The target is a response regulator transcription factor from Actinomycetes, possibly a single domain of it.

Target sequence: MGAAREVLLAEPGLDREACAAVVAGAGLPRPPRAWPCELTDREVDVLRLAARGLTNRAIAGALGVAERTVGHHLAHVYDKTGRRTRAGAAVFAMEHGLLPG

Starting antibody Fv, with heavy (HC) and light (LC) chains each numbered sequentially: VH: EVQLQESGPSLVKPSQTLSLTCSVTGDLINLYNLSWIRKFPGNKLEYMGYIDDLGSTGYHPSLKSRISITRDTSKNQHYLQLSSVTTEDTATYYCANLSKDYWGEGTLVTVSA VL: DIVLTQSPATLSVTPGDSVSLSCRASQSVNDLLHWYQQKSHESPRLLIKYASELESGIPSRFSGSGSGTDFTLSINSVETEDFGMYFCQQALSSLRTFGGGTKLEIK

In silico complex, binder last:
Amino acid sequence: MGAAREVLLAEPGLDREACAAVVAGAGLPRPPRAWPCELTDREVDVLRLAARGLTNRAIAGALGVAERTVGHHLAHVYDKTGRRTRAGAAVFAMEHGLLPG
Amino acid sequence: EVQLQESGPSLVKPSQTLSLTCSVTGDLINLYNLSWIRKFPGNKLEYMGYIDDLGSTGYHPSLKSRISITRDTSKNQHYLQLSSVTTEDTATYYCANLSKDYWGEGTLVTVSA
Amino acid sequence: DIVLTQSPATLSVTPGDSVSLSCRASQSVNDLLHWYQQKSHESPRLLIKYASELESGIPSRFSGSGSGTDFTLSINSVETEDFGMYFCQQALSSLRTFGGGTKLEIK
């Protein structure tokens, strides 16, 4: 189980989303909190709040971090998702079902 | 599971520095945002400040000249220092991760001559 | 500084009563207002986040409403385990503040 997941995730050029789907489709245990594009739990938390329309200041309040820390996490979200704007990142979250139900 | 535990002296003399440690234990490495909160004898809560996952801090303006929050990520410990204490600093002190609603048990610190 | 004023300071009720607790902010905090419960000798516990979202594991007799400056925590049919302190907290910025608290006590 772990070895198959590690090989799939380590393959060069593999789309992270495609890799996660292969693991799920193969009946392997899903890794906890396996997010697309190797987003961390914190980056998803920030992305979700940004997609809801919260300002960086409001996100900082929600997460208990400095406003510049929010900016840092959003920059990583932009780098990892290939989106260059806040609106684009919000669309990414909608397309990948990252918004909470 | 993550557990938070405050430790330090229960009695501090006026004008001294109050020093507390918050130890984080468990399988999750969740050291990136930690807050200090205190409860006064009259059941009032005061948010003191935080340290976040990039090491940035923020302090309540009423405490800004006297407070320091630091951490040692290698020991999974966070530290509160409050200088020049008075009897008005007598309170139960909590460390907390407010994102996940994890709180320590709290430790009572009495400031008395 | 954002000041949160909670009223009443003390609310004496009989189990089974329904009650409402008030929190008023000195300036708008949008919906970034959380409610905490603290029973004697326990740490605070989150009840309601973002004014109205019930935290996982919290009984449905708790509910929250409001936005901007005026917020209400409602407890429908108070149970004996509900007695204790209730605090609102603004999270508009990372430097949070708490309200002065409402003590819910048995009549």

All structures and binding effects were computed, and none was tested experimentally.

The first mutant combined HC Y32->E, HC Y50->I, HC D53->Y and LC S93->Q. HC Y32 had packed on target R42 and HC Y50 on target V65, while HC D53 hydrogen-bonded to target H73 and LC S93 grazed target R57 and G61. The predicted binding verdict: much worsened. No reliable complex emerged, leaving the individual effects unresolved.

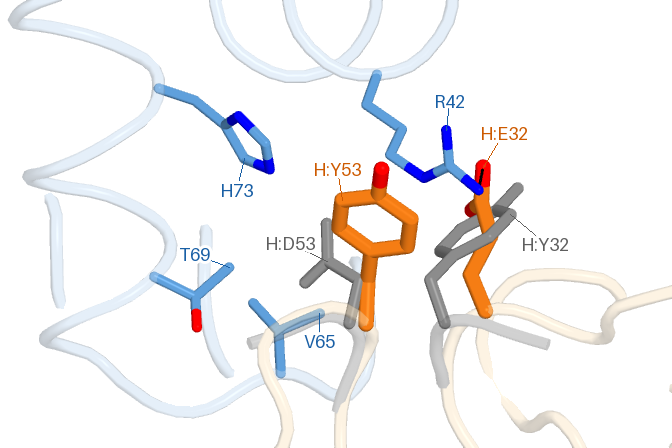
HC D53->Y and HC Y32->E near target R42, V65, T69 and H73, with old side chains gray, new ones orange and target residues blue. Here and below, any dashes link polar atoms that lie close in one sampled model; a bond that most other predictions lack is treated as absent in the text.

HC S56->G and HC S99->G removed serines that had hydrogen-bonded to target R68 and the target L63 backbone, respectively. The pair weakened predicted binding, and the pose became uncertain. Glycine has no hydroxyl and adds flexibility, either of which may have mattered.

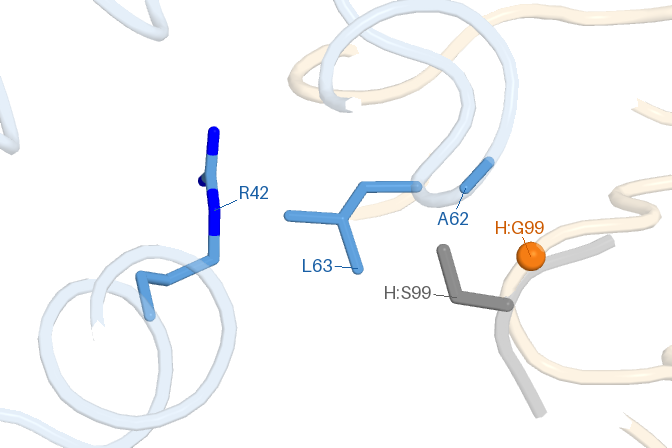
HC S99->G beside target R42, A62 and L63.

Next came LC L32->A and LC R96->E. The leucine had brushed target L54 and A58, and the arginine had hydrogen-bonded to the backbone of target G61 and A62. With these mutations, binding was expected to be far poorer. The mutant could not be placed reliably. Exposed carbonyls at a helix end favor hydrogen-bond donors, so glutamate was plausibly a poor partner.

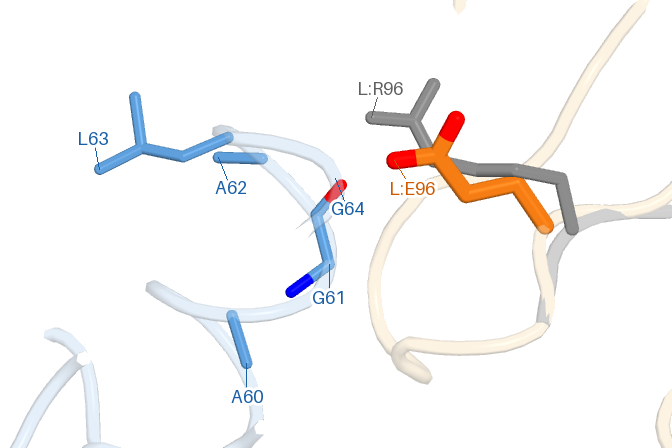
LC R96->E, overlaid on the parent pose, near target A60 through G64.

HC L54->V shortened a residue that had packed on target T69 and H72, while LC R96->K swapped the backbone-binding arginine for another cation. The computed verdict: much worsened, with no dependable pose. Valine may have lacked the reach, or lysine the geometry, to preserve those contacts.

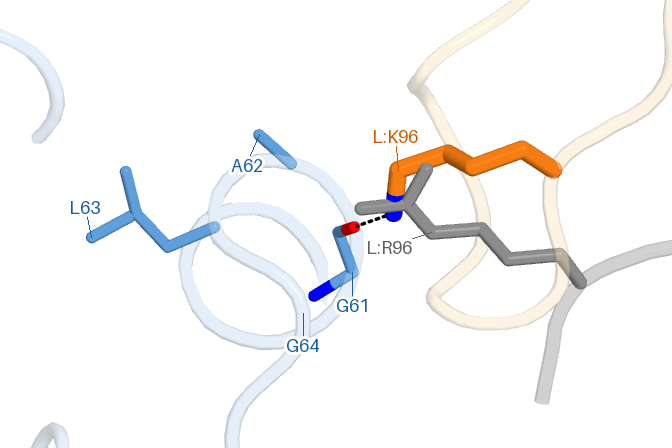
LC R96->K near target G61, A62, L63 and G64.

Another mutant carried HC D52->G, LC E53->W, LC S93->R and LC S94->G. HC D52 had packed on target V65 and T69 and hydrogen-bonded to target T69 and the A66 backbone. LC E53 had formed a salt bridge with target R52, and the serines had skimmed the target between R57 and V65. The set greatly weakened predicted binding and left the placement unclear. Losing both carboxylates and putting arginine near target R57 could each have contributed.

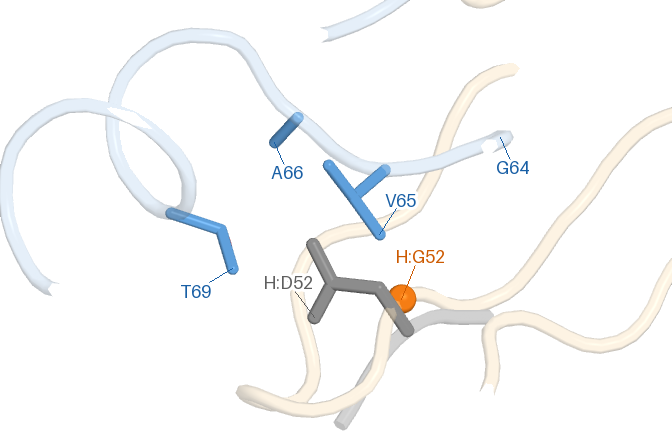
HC D52->G, overlaid on the parent pose, near target G64, V65, A66 and T69.

HC L28->G altered a residue without lasting target contact, and HC D53->F replaced the partner of target H73. Binding was predicted to be much poorer, and no convincing complex formed. As in the first mutant, an aromatic ring may have ill suited this polar site, though the glycine could also have loosened CDR-H1.

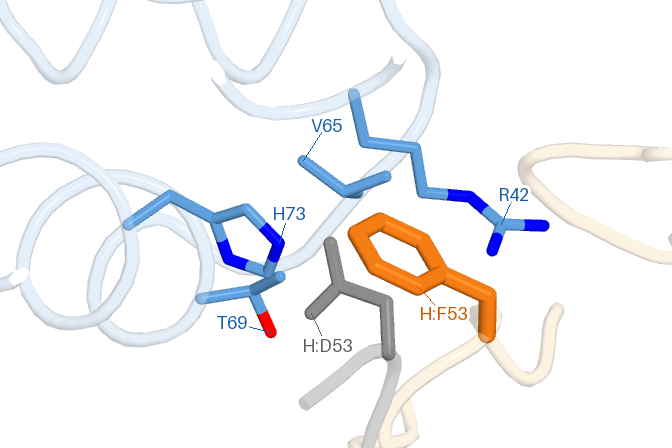
HC D53->F near target R42, V65, T69 and H73.

HC Y32->F took the hydroxyl off the ring lying on target R42, and LC S94->D changed a serine that had grazed target A60, G61, G64 and V65. The predicted verdict: improved, making this the parent sequence. HC F32 packed on target R42, D45, V46, L63, V65 and H73, and LC D94 on target A60. LC Y50, LC A91 and LC S93 also gained packing. The ring probably settled more easily into this partly hydrophobic patch without its hydroxyl, although neither mutation was tried alone.

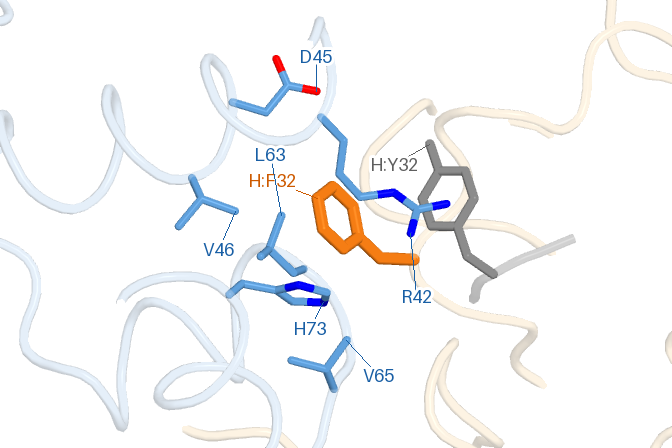
HC Y32->F among target R42, D45, V46, L63, V65 and H73.

HC L31->I and LC L32->H followed. HC L31 had hydrogen-bonded through its backbone to target R42, and LC L32 had packed on target A58. Together they sharply weakened modeled binding, with no trustworthy pose. Beta-branching might have distorted the HC loop, or histidine might have been too polar for its neighbors.

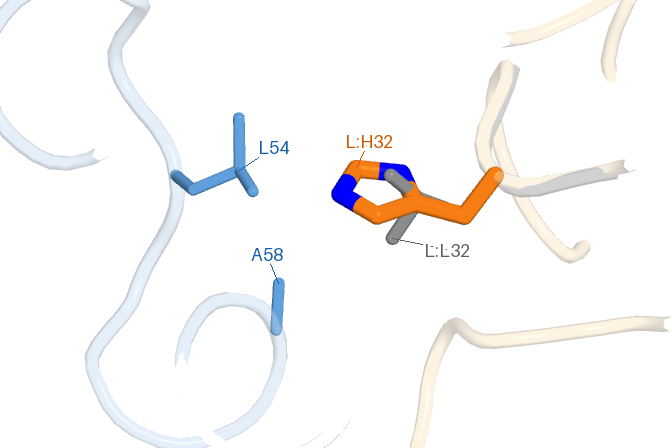
LC L32->H, overlaid on the parent pose, near target L54 and A58.

HC F32->V shrank the broadly packed ring, and LC Y50->F altered a tyrosine resting on target R52. Binding was expected to be comparable, so the parent sequence stayed. HC V32 made no sustained contact, but LC F50 packed on target L49, R52 and L54. HC N33 traded its contacts with target G64 for a hydrogen bond to target R42. Gains may have offset losses.

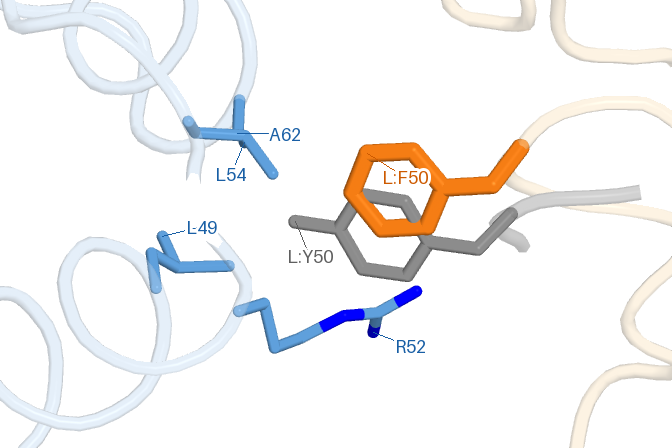
LC Y50->F near target L49, R52, L54 and A62.

LC Y50->F appeared again with HC L54->Q, LC D31->P and LC S93->N. LC Y50 had packed on target R52, which LC D31 brushed, while HC L54 had lain on target T69 and H72, and LC S93 on target R57. The predicted verdict: much worsened, without a settled pose. Since LC F50 had been tolerated earlier, suspicion fell on the others, particularly the rigid proline and the lost leucine.

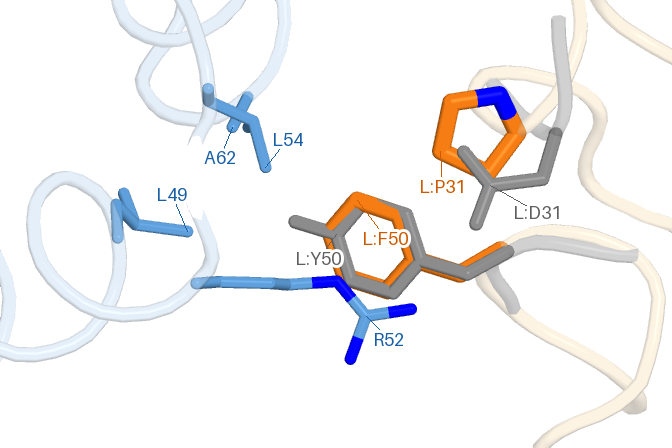
LC Y50->F and LC D31->P, overlaid on the parent pose, near target L49, R52, L54 and A62.

LC E53->D shortened the salt-bridge partner of target R52, and LC S93->T added a methyl group to a residue packed on target R57. The pair greatly weakened predicted binding, and the docking was unreliable. Aspartate may have fallen short of the arginine, but the contacts did not readily explain so large an effect.

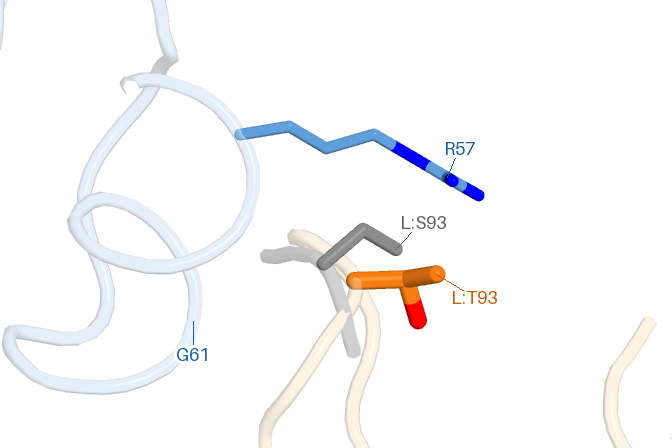
LC S93->T, overlaid on the parent pose, near target R57 and G61.

HC I29->K was paired with HC S56->Y. The isoleucine's backbone had hydrogen-bonded to target R42, and the serine had done so to target R68. With both mutations, binding was expected to be better, and the mutant became the parent sequence. HC Y56 packed on target A66 and R68, HC K29 only grazed target D41 and R42, and LC Y50 gained packing on target L54. The tyrosine seemed the likelier contributor, as a flat ring can cover an arginine well.

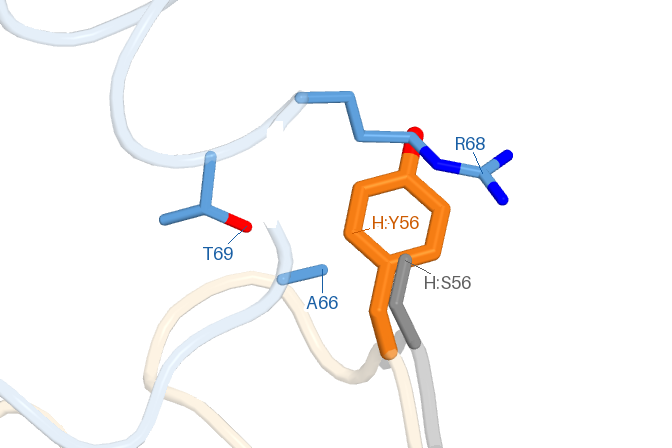
HC S56->Y beside target A66, R68 and T69.

HC F32->Y restored the hydroxyl to the ring in the patch around target V46 and L63, while HC D52->V removed the hydrogen-bond partner of target T69 and the A66 backbone. The computed verdict: much worsened, with no credible placement. The starting design had docked with HC Y32, which suggested that losing the aspartate mattered more.

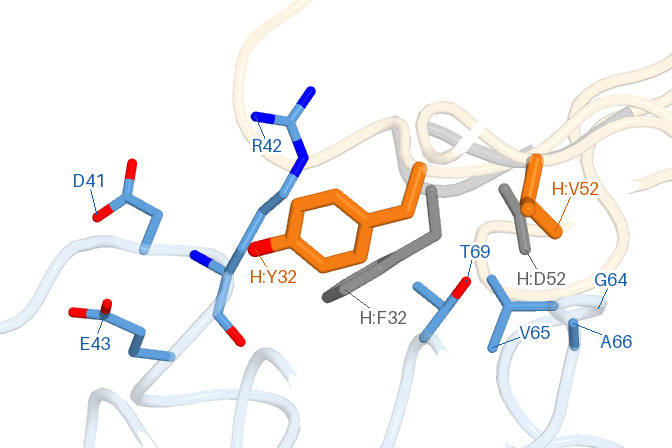
HC F32->Y and HC D52->V, overlaid on the parent pose, near target D41, R42, E43, G64, V65, A66 and T69.

HC L31->W, HC L34->W, LC S93->D and LC R96->Y came together. HC L31 had bound target R42 through its backbone, and HC L34 had made no regular contact. LC S93 had packed on target R57, and LC R96 had bonded to the backbone of target G61 and A62. The set strengthened predicted binding and became the parent sequence.

LC D93 added a salt bridge to target R57, and LC Y96 packed on target G61 while hydrogen-bonding to the backbone there and at target G64. HC W31 kept the backbone bond, and HC W34 just reached target R42. Elsewhere, HC N30 gained a hydrogen bond to target D45 and LC L92 packed on target R57, while the losses included a salt bridge from HC K100 to target D45. Charge pairing and a ring against exposed glycine offered plausible explanations, though neither was isolated.

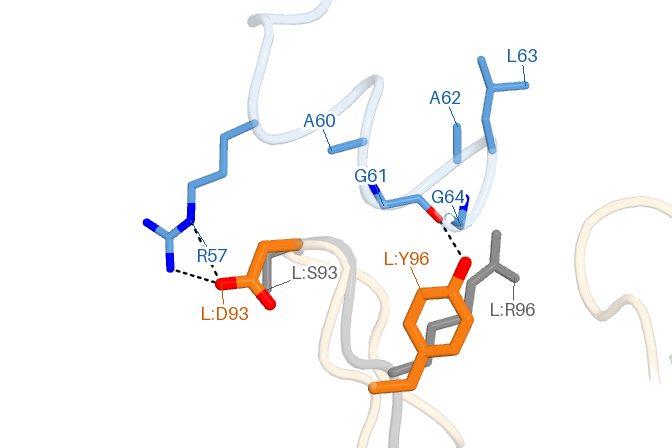
LC R96->Y and LC S93->D near target R57 and A60 through G64.

The next mutant held HC K29->Y, HC F32->I, HC D53->Y and LC Y96->N. HC K29 had grazed target D41, HC F32 had covered its patch, and LC Y96 had engaged target G61 and G64. HC D53 by then paired with target R42 as well as H73. Binding was predicted to be far poorer, with no clear pose. Because valine had been tolerated at HC 32, losing the aspartate or tyrosine seemed the likelier cause.

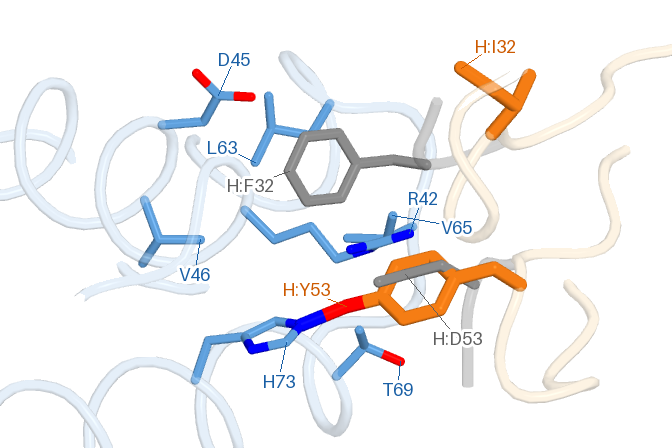
HC D53->Y and HC F32->I near target R42, D45, V46, L63, V65, T69 and H73.

HC Y50->F and LC Y96->R replaced two tyrosines. The first had packed on target G64 and V65 and hydrogen-bonded to the target A66 backbone, and the second had engaged target G61 and G64. The predicted verdict: worsened. HC F50 packed on target G64, V65 and A66 without the hydrogen bond, and LC R96 kept only a bond to the target G61 backbone. Tyrosine's combination of ring and hydroxyl probably suited this exposed backbone better.

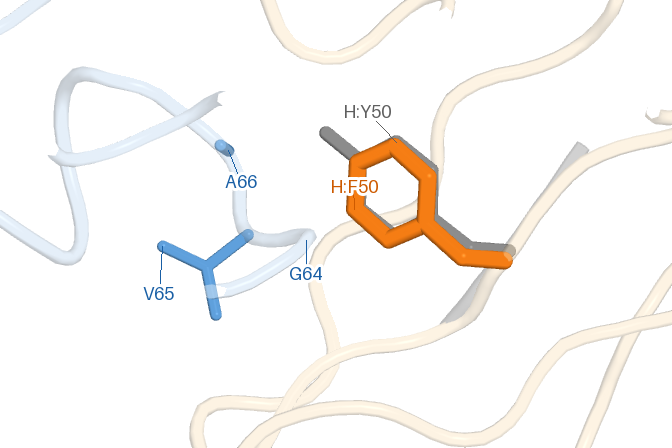
HC Y50->F beside target G64, V65 and A66.

The best design carried HC I29->K, L31->W, Y32->F, L34->W and S56->Y, with LC S93->D, S94->D and R96->Y. It had a confidently modeled interface and was predicted to bind far better than the starting design.

Final sequence: VH: EVQLQESGPSLVKPSQTLSLTCSVTGDLKNWFNWSWIRKFPGNKLEYMGYIDDLGYTGYHPSLKSRISITRDTSKNQHYLQLSSVTTEDTATYYCANLSKDYWGEGTLVTVSA VL: DIVLTQSPATLSVTPGDSVSLSCRASQSVNDLLHWYQQKSHESPRLLIKYASELESGIPSRFSGSGSGTDFTLSINSVETEDFGMYFCQQALDDLYTFGGGTKLEIK

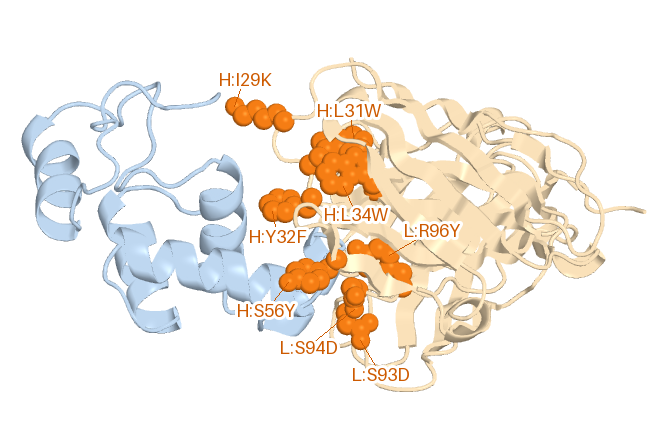
The whole final complex, with the target pale blue, the binder pale orange and the mutated side chains as orange spheres.

Overall, the predictions favored tyrosines at HC 50 and LC 96, which both packed and hydrogen-bonded along the target backbone from G61 to A66. They favored aspartates at HC 52 for target A66 and T69, at HC 53 for target R42 and H73, and at LC 93 for target R57. The preferred packing came from HC F32 around target V46, L63 and V65, HC L54 on target T69 and H72, and HC Y56 on target A66 and R68, although valine at HC 32 was tolerated alongside LC F50.

The mutations to avoid were replacements of HC D52 or HC L54, aromatics at HC 53, and glutamate, lysine or asparagine at LC 96. Every mutant containing one had much weaker predicted binding, but each also carried other mutations, so these position-by-position preferences remained inferences.